Nanobody edits against a bacterial single-stranded DNA-binding protein

This site posed a problem of mixed chemistry. Its strands and an adjoining loop placed aromatic and aliphatic side chains among charged ones, most of them positive, so a binder had to cover greasy surface while accommodating the charges beside it. The target was the single-stranded DNA-binding protein of a Candidatus Aminicenantes bacterium, and the binder was a nanobody (VHH). All structures and outcomes here were predicted by computation, and none was verified by measurement.

Target sequence: MSHVRSMNRVILVGRVGRDPEITHIPSIEKDVAKFSLATSEGYMDKSNQWQESTEWHNIVAWSGLAQKVERSISKGDMVLVEGKIKTRKWQDKDNQERRTTEIYADNLVVLDRINRGGGTGDGGGGSRGRREGAPAKPQEPPVRDINEFPYDDSQGDPF

Starting nanobody: QVQLVETGGGLVQAGGSLRLSCAASGSTSSIQVEGWFRQAPGKEREFVATIILILDLIYYADSVKGRFTISRDNGKNMVYLQMHSLKPEDTAIYYCAAVENIEDWDVPKIKYWGQGTQVTVSS

Predicted complex (target, then binder):
């Protein structure tokens, strides 16, 4: 039985931080979509205080998947992303080395669509329990999108 | 910075073959897309073929599909365009191009261009 020499697979379930950015590339008639995805976990620290840790991920989708993102994904939606992780180096206009870690999606599944309103089940039923408004998603950190500003190469963490 | 140098252009009769080469040097590890564009006299620069390195995908313009093959030499930073069944309408200056970001694969946004190599196909 052969052994796998390496594997690069990422599976994330989280919430979309802001509406995706879609770019059309006319020369080849293809689209690329970019959005941020938040994953959070809670833990009890040694002082018995509940803490929450949020990681932000840069998601890239190509061609047909980018069109699915454009049609189906909005800020606040819960999505499953499957793909591969890549870290690229580049130099900004000041000749400083920068690094960006991205998840190149090969599968996307919308799990919960918060921003599509009106999609209620029968709200007058015996449930009586409309869910109270917990925050739908964690707040996106200050912008770390390369398209809005370059960031220092001392980091490596998008958050 | 990345520098691109094309070679392999020339004059060929219709139905003939040529192989273009593009040597890349400099900070090539950051490149996500490499490929070829061409420009005939009096026309705009048009897409020919590309290797999307980050996705491991190859794409051709419809006008060259089945006649042209793009390939890359592992470790030499060389990209090739093998052209077969050449037609007079393939006459153009052929440019190698590269970008660091996949969304920039469009003529106005492309950062790295070679100087071009002339391909002339006689009837």
């Amino acid at each position: 039985m052969s052994h796998v020499r390496s594997m690069n697979r990422v599976i994330l379930v989280g919430r979309v931080g802001r509406d995706p950015e879609i770019t059309h590339i006319p020369s080849i008639e293809k689209d690329v979509a970019k959005f941020s995805l938040a994953t959070s976990e809670g833990y009890m620290d040694k002082s018995n205080q509940w803490q929450e840790s949020t990681e932000w991920h840069n998601i890239v989708a190509w061609s047909g998947l980018a069109q699915k993102v454009e049609r189906s994904i909005s800020k606040g939606d819960m999505v499953l992303v499957e793909g591969k992780i890549k870290t690229r180096k580049w130099q900004d206009k000041d000749n400083q080395e920068r690094r960006t870690t991205e998840i190149y999606a090969d599968n996307l599944v919308v799990l919960d669509r918060i921003n599509r309103g009106g999609g209620t089940g029968d709200g007058g039923g015996g449930s009586r329990g409309r869910r109270e408004g917990a925050p739908a998603k964690p707040q996106e950190p200050p912008v770390r999108d390369i398209n809005e500003f370059p960031y220092d190469d001392s980091q490596g963490d998008p958050f | 910075q990345v520098q691109l140098v094309e070679t392999g252009g020339g004059l060929v009769q219709a139905g003939g073959s040529l192989r273009l080469s593009c040597a890349a040097s400099g900070s090539t590890s950051s490149i996500q897309v490499e490929g070829w564009f061409r420009q005939a006299p009096g026309k705009e620069r048009e897409f020919v073929a590309t290797i999307i390195l980050i996705l491991d995908l190859i794409y051709y313009a419809d006008s060259v599909k089945g006649r042209f093959t793009i390939s890359r030499d592992n470790g030499k930073n060389m990209v090739y365009l093998q052209m077969h069944s050449l037609k007079p309408e393939d006459t153009a200056i052929y440019y190698c191009a590269a970008v660091e970001n996949i969304e920039d694969w469009d003529v106005p946004k492309i950062k790295y261009w070679g100087q071009g190599t002339q391909v002339t196909v006689s009837s």

Residues were numbered sequentially along each chain, without an antibody numbering scheme. Each variant was built on, and compared with, the best design up to that point, called the parent sequence.

In the starting model, the nanobody's CDR2 residues Ile52, Ile54 and Leu55 covered a patch formed by target Trp62, Lys86 and Tyr104. Framework Phe37 and Phe47, with Trp105 and Asp106 of CDR3, lay against the target loop from Pro26 to Ile28.

Lys109→Tyr was evaluated, and this variant was predicted to bind more weakly than the parent sequence. The CDR3 lysine had only grazed target Thr23, yet with tyrosine there the nanobody could not be placed reliably. So faint a contact did not explain the decline, although a rigid ring may have fitted less easily than a flexible, charged chain. Lys109 was kept.

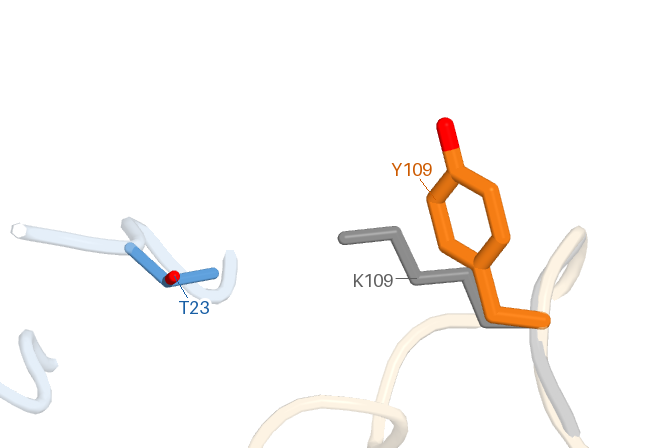
Lys109→Tyr near target Thr23, with the variant laid onto the parent's pose, the old side chain in gray, the new one in orange and target residues in blue. Here and below, any dashes link polar atoms that lie close in one sampled model; the text counts only contacts that most of the models share.

Asn101→Arg was flagged as probably tighter than the parent sequence in the model. In CDR3, the asparagine had formed a hydrogen bond with target Arg88, whereas the arginine merely brushed Asn147 in the target's C-terminal tail. Giving up a hydrogen bond for so little offered no clear reason for the gain, but it suggested that this bond was dispensable. The variant became the parent sequence.

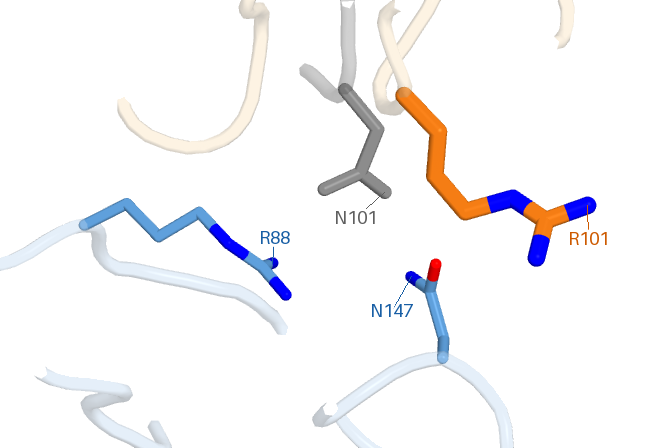
Asn101→Arg, with target Arg88 and Asn147.

With Glu100→Asp, predicted binding to the target stayed about level. Neither acid made a lasting contact with the target from this CDR3 position. The edit preserved the charge and shortened the side chain by one methylene, which plausibly mattered little where there was no partner to reach. Glu100 remained.

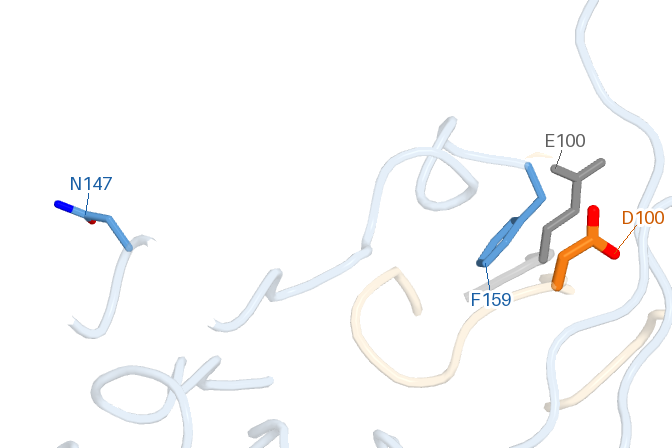
Glu100→Asp, with target Asn147 and Phe159.

The modelled interface for Ser30→Phe + Val107→Pro was likely better than that of the parent sequence. In CDR1, the small serine had scarcely reached target Lys89 and Trp90, while the phenylalanine lay against both and against Gln91. An aromatic ring suits such a surface, since it can cover a tryptophan and the hydrocarbon portions of long polar side chains. In CDR3, the valine had no persistent contact, and the proline lightly met target Ser27 and may have stiffened its own loop. The phenylalanine made the more visible change, but neither edit was tested alone, so the credit belonged to the pair. Both were carried forward.

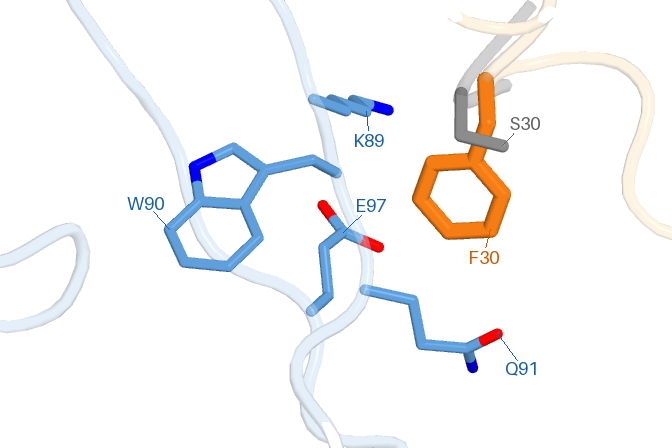
Ser30→Phe, with target Lys89, Trp90, Gln91 and Glu97.

Leu57→Val was evaluated and was expected to bind about as strongly as the parent sequence. The CDR2 leucine had rested on target Trp62, which the shorter valine only skimmed. Elsewhere, the nanobody's Phe30 picked up contact with target Glu97. Either that made up the difference or full coverage from position 57 was unnecessary, given the other nanobody residues around the tryptophan. Leu57 stayed.

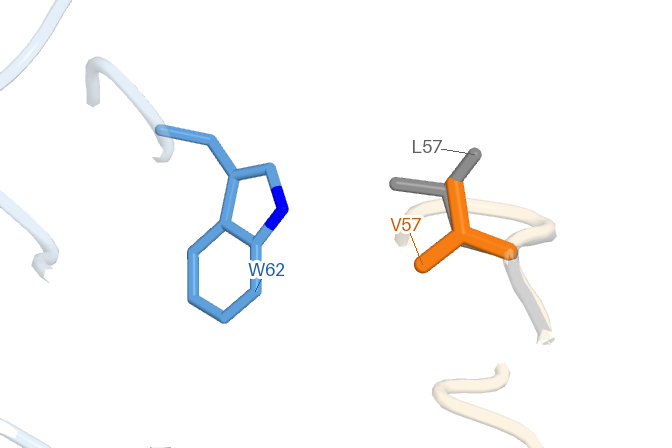
Leu57→Val, with target Trp62.

Glu103→Tyr was flagged by the prediction as probably far looser than the parent sequence. This CDR3 glutamate had lain against target Thr23 and formed a salt bridge with Lys34, and the tyrosine variant had no dependable binding pose. Tyrosine removed the negative charge and added a bulky ring. Loss of the ion pair was a reasonable explanation, though crowding could also have contributed. Glu103 was retained.

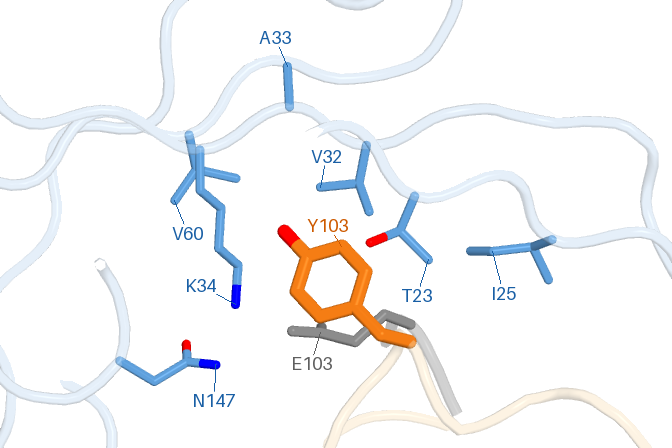
Glu103→Tyr laid onto the parent's pose, with target Thr23, Ile25, Val32, Ala33, Lys34, Val60 and Asn147.

Given Tyr59→Val, computed binding dropped. The CDR2 tyrosine had spanned target Ile28, Lys30 and Trp62 and had also hydrogen-bonded to the tryptophan. Valine kept only the contact with Ile28, apparently being too short to reach the rest. The nanobody gained a salt bridge from Asp56 to target Lys86, and its Arg101 settled against target Asn147, but these did not make up the loss. The edit was discarded.

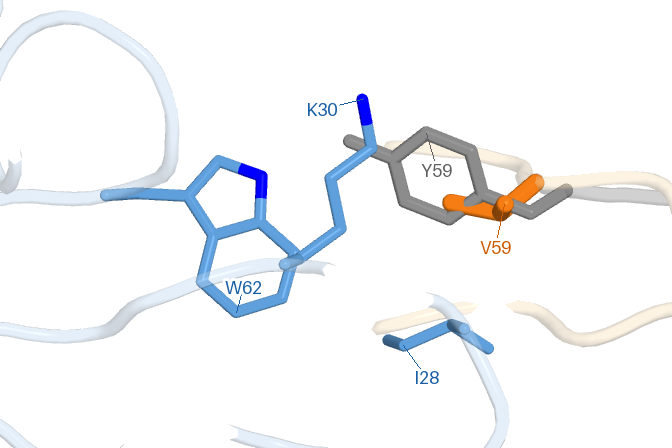
Tyr59→Val, with target Ile28, Lys30 and Trp62.

For Leu57→Pro, the predicted interface was likely worse than that of the parent sequence. The leucine's contact with target Trp62 disappeared, and proline found no stable replacement. Since valine had been tolerated with only a light touch, the cause may have been complete loss of that contact or a disturbance of the CDR2 backbone. Proline restricts backbone angles and has no amide hydrogen to donate. Leucine was again kept.

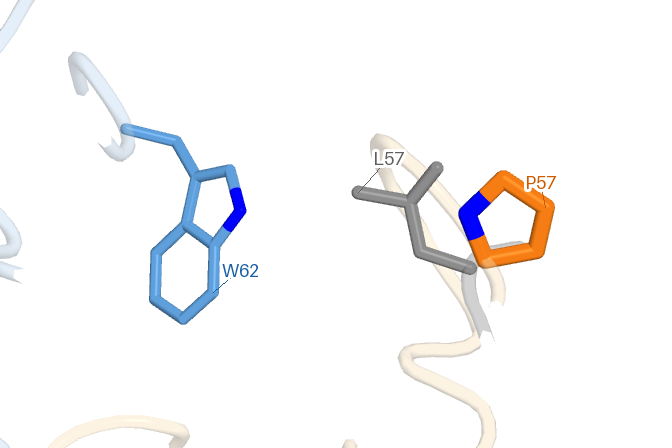
Leu57→Pro, with target Trp62.

Tyr59→Ala was evaluated and was predicted to bind far more weakly than the parent sequence. Where tyrosine had joined target Ile28, Lys30 and Trp62, alanine offered only a methyl group, and the model no longer settled on a convincing complex. The larger decline suggested that even valine's limited bulk had given some support. The parent sequence was unchanged.

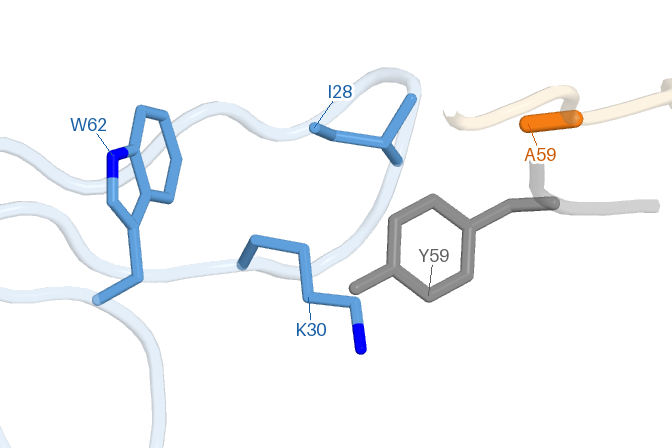
Tyr59→Ala, with target Ile28, Lys30 and Trp62.

Tyr59→Glu was flagged as probably indistinguishable from the parent sequence in predicted binding. Glutamate gave up the tyrosine's packing and hydrogen bond and just reached target Lys30. Elsewhere on the nanobody, Asp56 paired with target Lys86 and Ile102 met target Val32, while Ile54 lost its packing against target Lys86. The Asp56 salt bridge had also appeared in the valine variant, so it was unlikely to be the whole explanation. A negative charge near target Lys30 may have compensated for the missing ring, although no salt bridge formed there. With no gain, Tyr59 stayed.

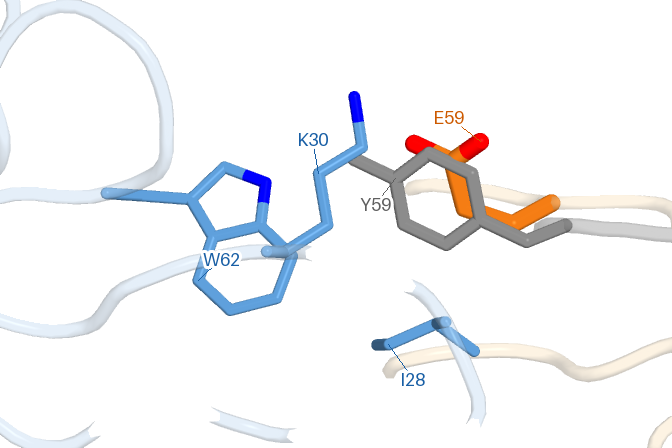
Tyr59→Glu, with target Ile28, Lys30 and Trp62.

Modelled binding to the target fell with Tyr59→Asn. Asparagine made only glancing contact with target Ile28 and Lys30, and it lost the tyrosine's hold on Trp62. Set beside glutamate, this suggested that polarity alone was insufficient. One reading that fitted all these substitutions was that the position needed either a large ring or a longer, acidic side chain suited to the lysine-rich surroundings. Asparagine was not adopted.

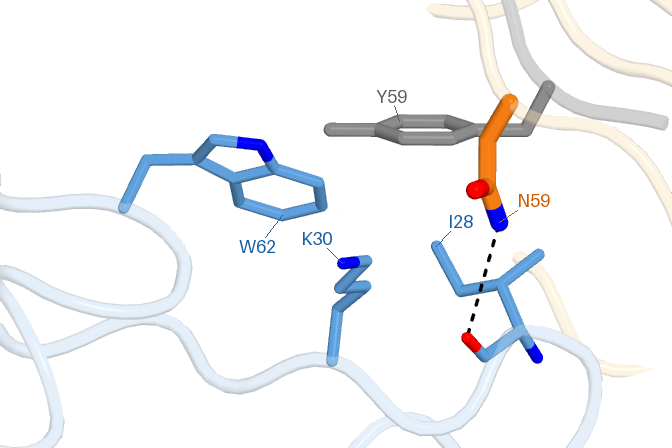
Tyr59→Asn, with target Ile28, Lys30 and Trp62.

The computed interface for Arg101→His + Glu103→His was likely far worse than that of the parent sequence. In CDR3, the arginine had been only marginally in touch with target Asn147, while the glutamate had met Thr23 and paired with Lys34. With both histidines, no trustworthy pose emerged. Histidine cannot supply a negative charge to a lysine, so the result agreed with the earlier tyrosine edit at position 103, but the effects of the two histidines could not be separated. Neither was kept.

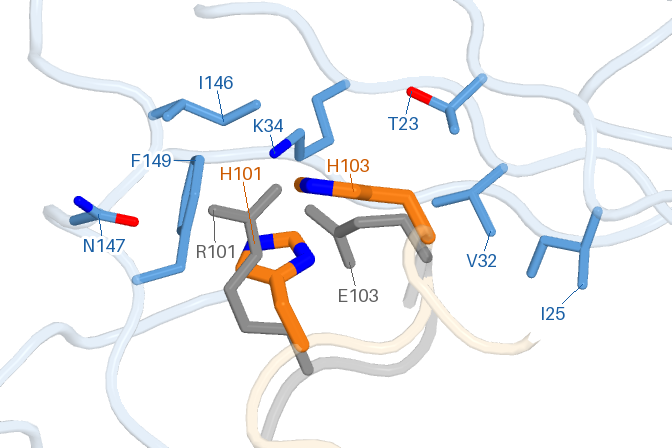
Arg101→His + Glu103→His, with target Thr23, Ile25, Val32, Lys34, Ile146, Asn147 and Phe149.

Ser29→Arg was evaluated, and the variant was predicted to bind more strongly than the parent sequence. The CDR1 serine had hardly reached target Lys89, whereas the arginine formed a salt bridge with target Glu97. The neighbouring nanobody residue, Phe30, also came to rest against that glutamate. Arginine's length and charge probably let it use an acidic spot on an otherwise largely basic surface. This variant became the parent sequence.

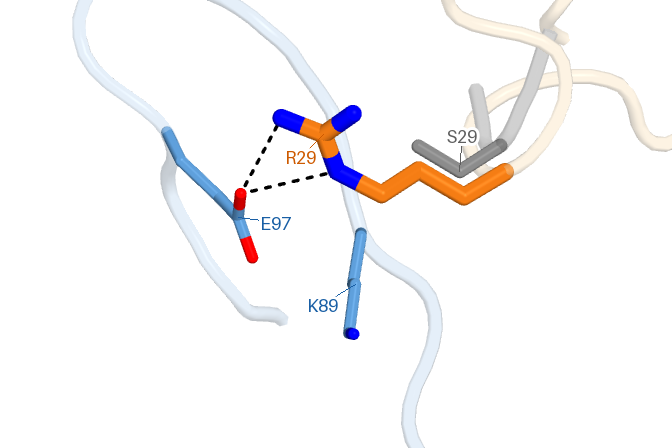
Ser29→Arg, with target Lys89 and Glu97.

Ile54→Val was flagged as probably looser than the parent sequence in the model. Both residues made a backbone hydrogen bond to target Lys86 and sat against Tyr104, but only isoleucine also packed along the lysine. The extra carbon at this CDR2 position therefore seemed to matter, presumably by covering the lysine's hydrocarbon stem. Ile54 was retained.

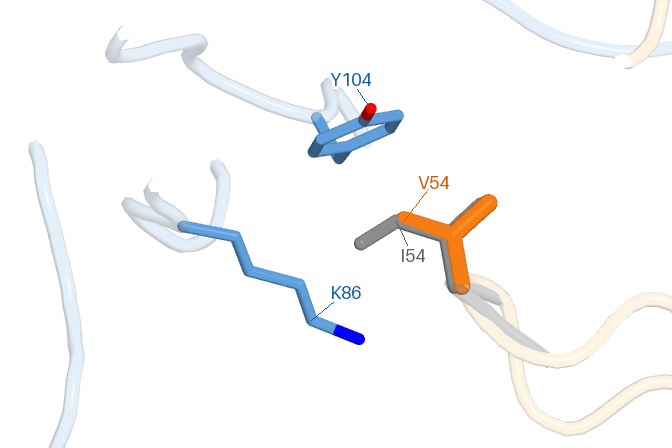
Ile54→Val, with target Lys86 and Tyr104.

With Lys111→Gln, expected binding stayed essentially level. Neither side chain engaged the target consistently from this CDR3 position, so the lost charge probably had little to act on. The nanobody's Asp106 gained a hydrogen bond to the backbone of target Ser27, without an evident overall benefit. Lys111 remained.

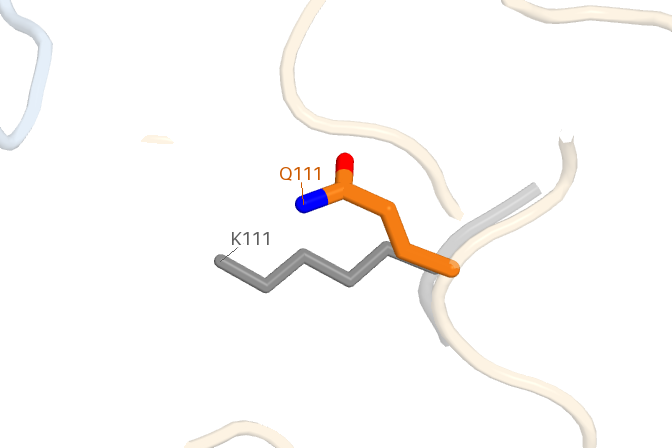
Close-up of Lys111→Gln, with no target residue near enough to be drawn.

The best design overall carried Ser29→Arg + Ser30→Phe + Asn101→Arg + Val107→Pro. It was predicted to bind far better than the starting nanobody, although its modelled interface was only moderately confident.

Final nanobody: QVQLVETGGGLVQAGGSLRLSCAASGSTRFIQVEGWFRQAPGKEREFVATIILILDLIYYADSVKGRFTISRDNGKNMVYLQMHSLKPEDTAIYYCAAVERIEDWDPPKIKYWGQGTQVTVSS

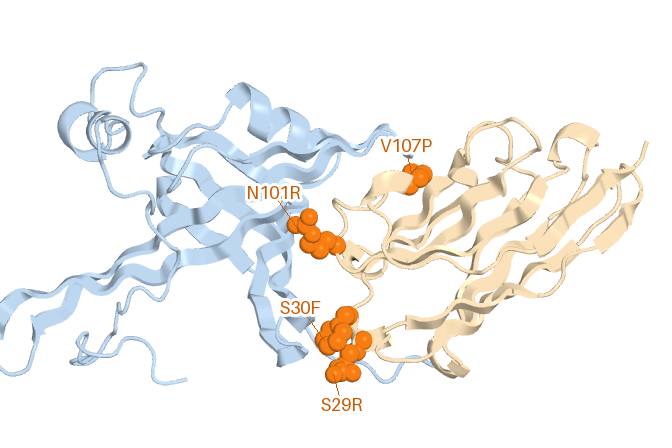
The whole final complex, with the target in pale blue, the nanobody in pale orange and the side chains that differ from the start as orange spheres.

Taken together, the predictions favored hydrophobic coverage of the target's aromatic residues, flanked by matched charges. Nanobody Ile52, Leu55, Leu57, Tyr59 and Ile102 surrounded target Trp62, and Ile54 needed its full length to cover target Lys86 as well as Tyr104. Position 57 accepted leucine or valine, and position 59 did best with tyrosine or glutamate. The preferred charge pairs were nanobody Glu103 with target Lys34 and nanobody Arg29 with target Glu97. Phe30, beside target Trp90, was favored in combination with Pro107, and arginine was preferred to asparagine at 101 for unclear reasons. Nanobody Phe37, Phe47, Trp105 and Asp106 held the target's Pro26 to Ile28 loop, though they were never varied.

The predictions argued against replacing the nanobody's Glu103 with a neutral ring, putting small uncharged residues at 59, shortening Ile54, or placing proline at 57 or tyrosine at 109. Mild edits at 100 and 111, which lacked steady target contacts, offered no predicted advantage.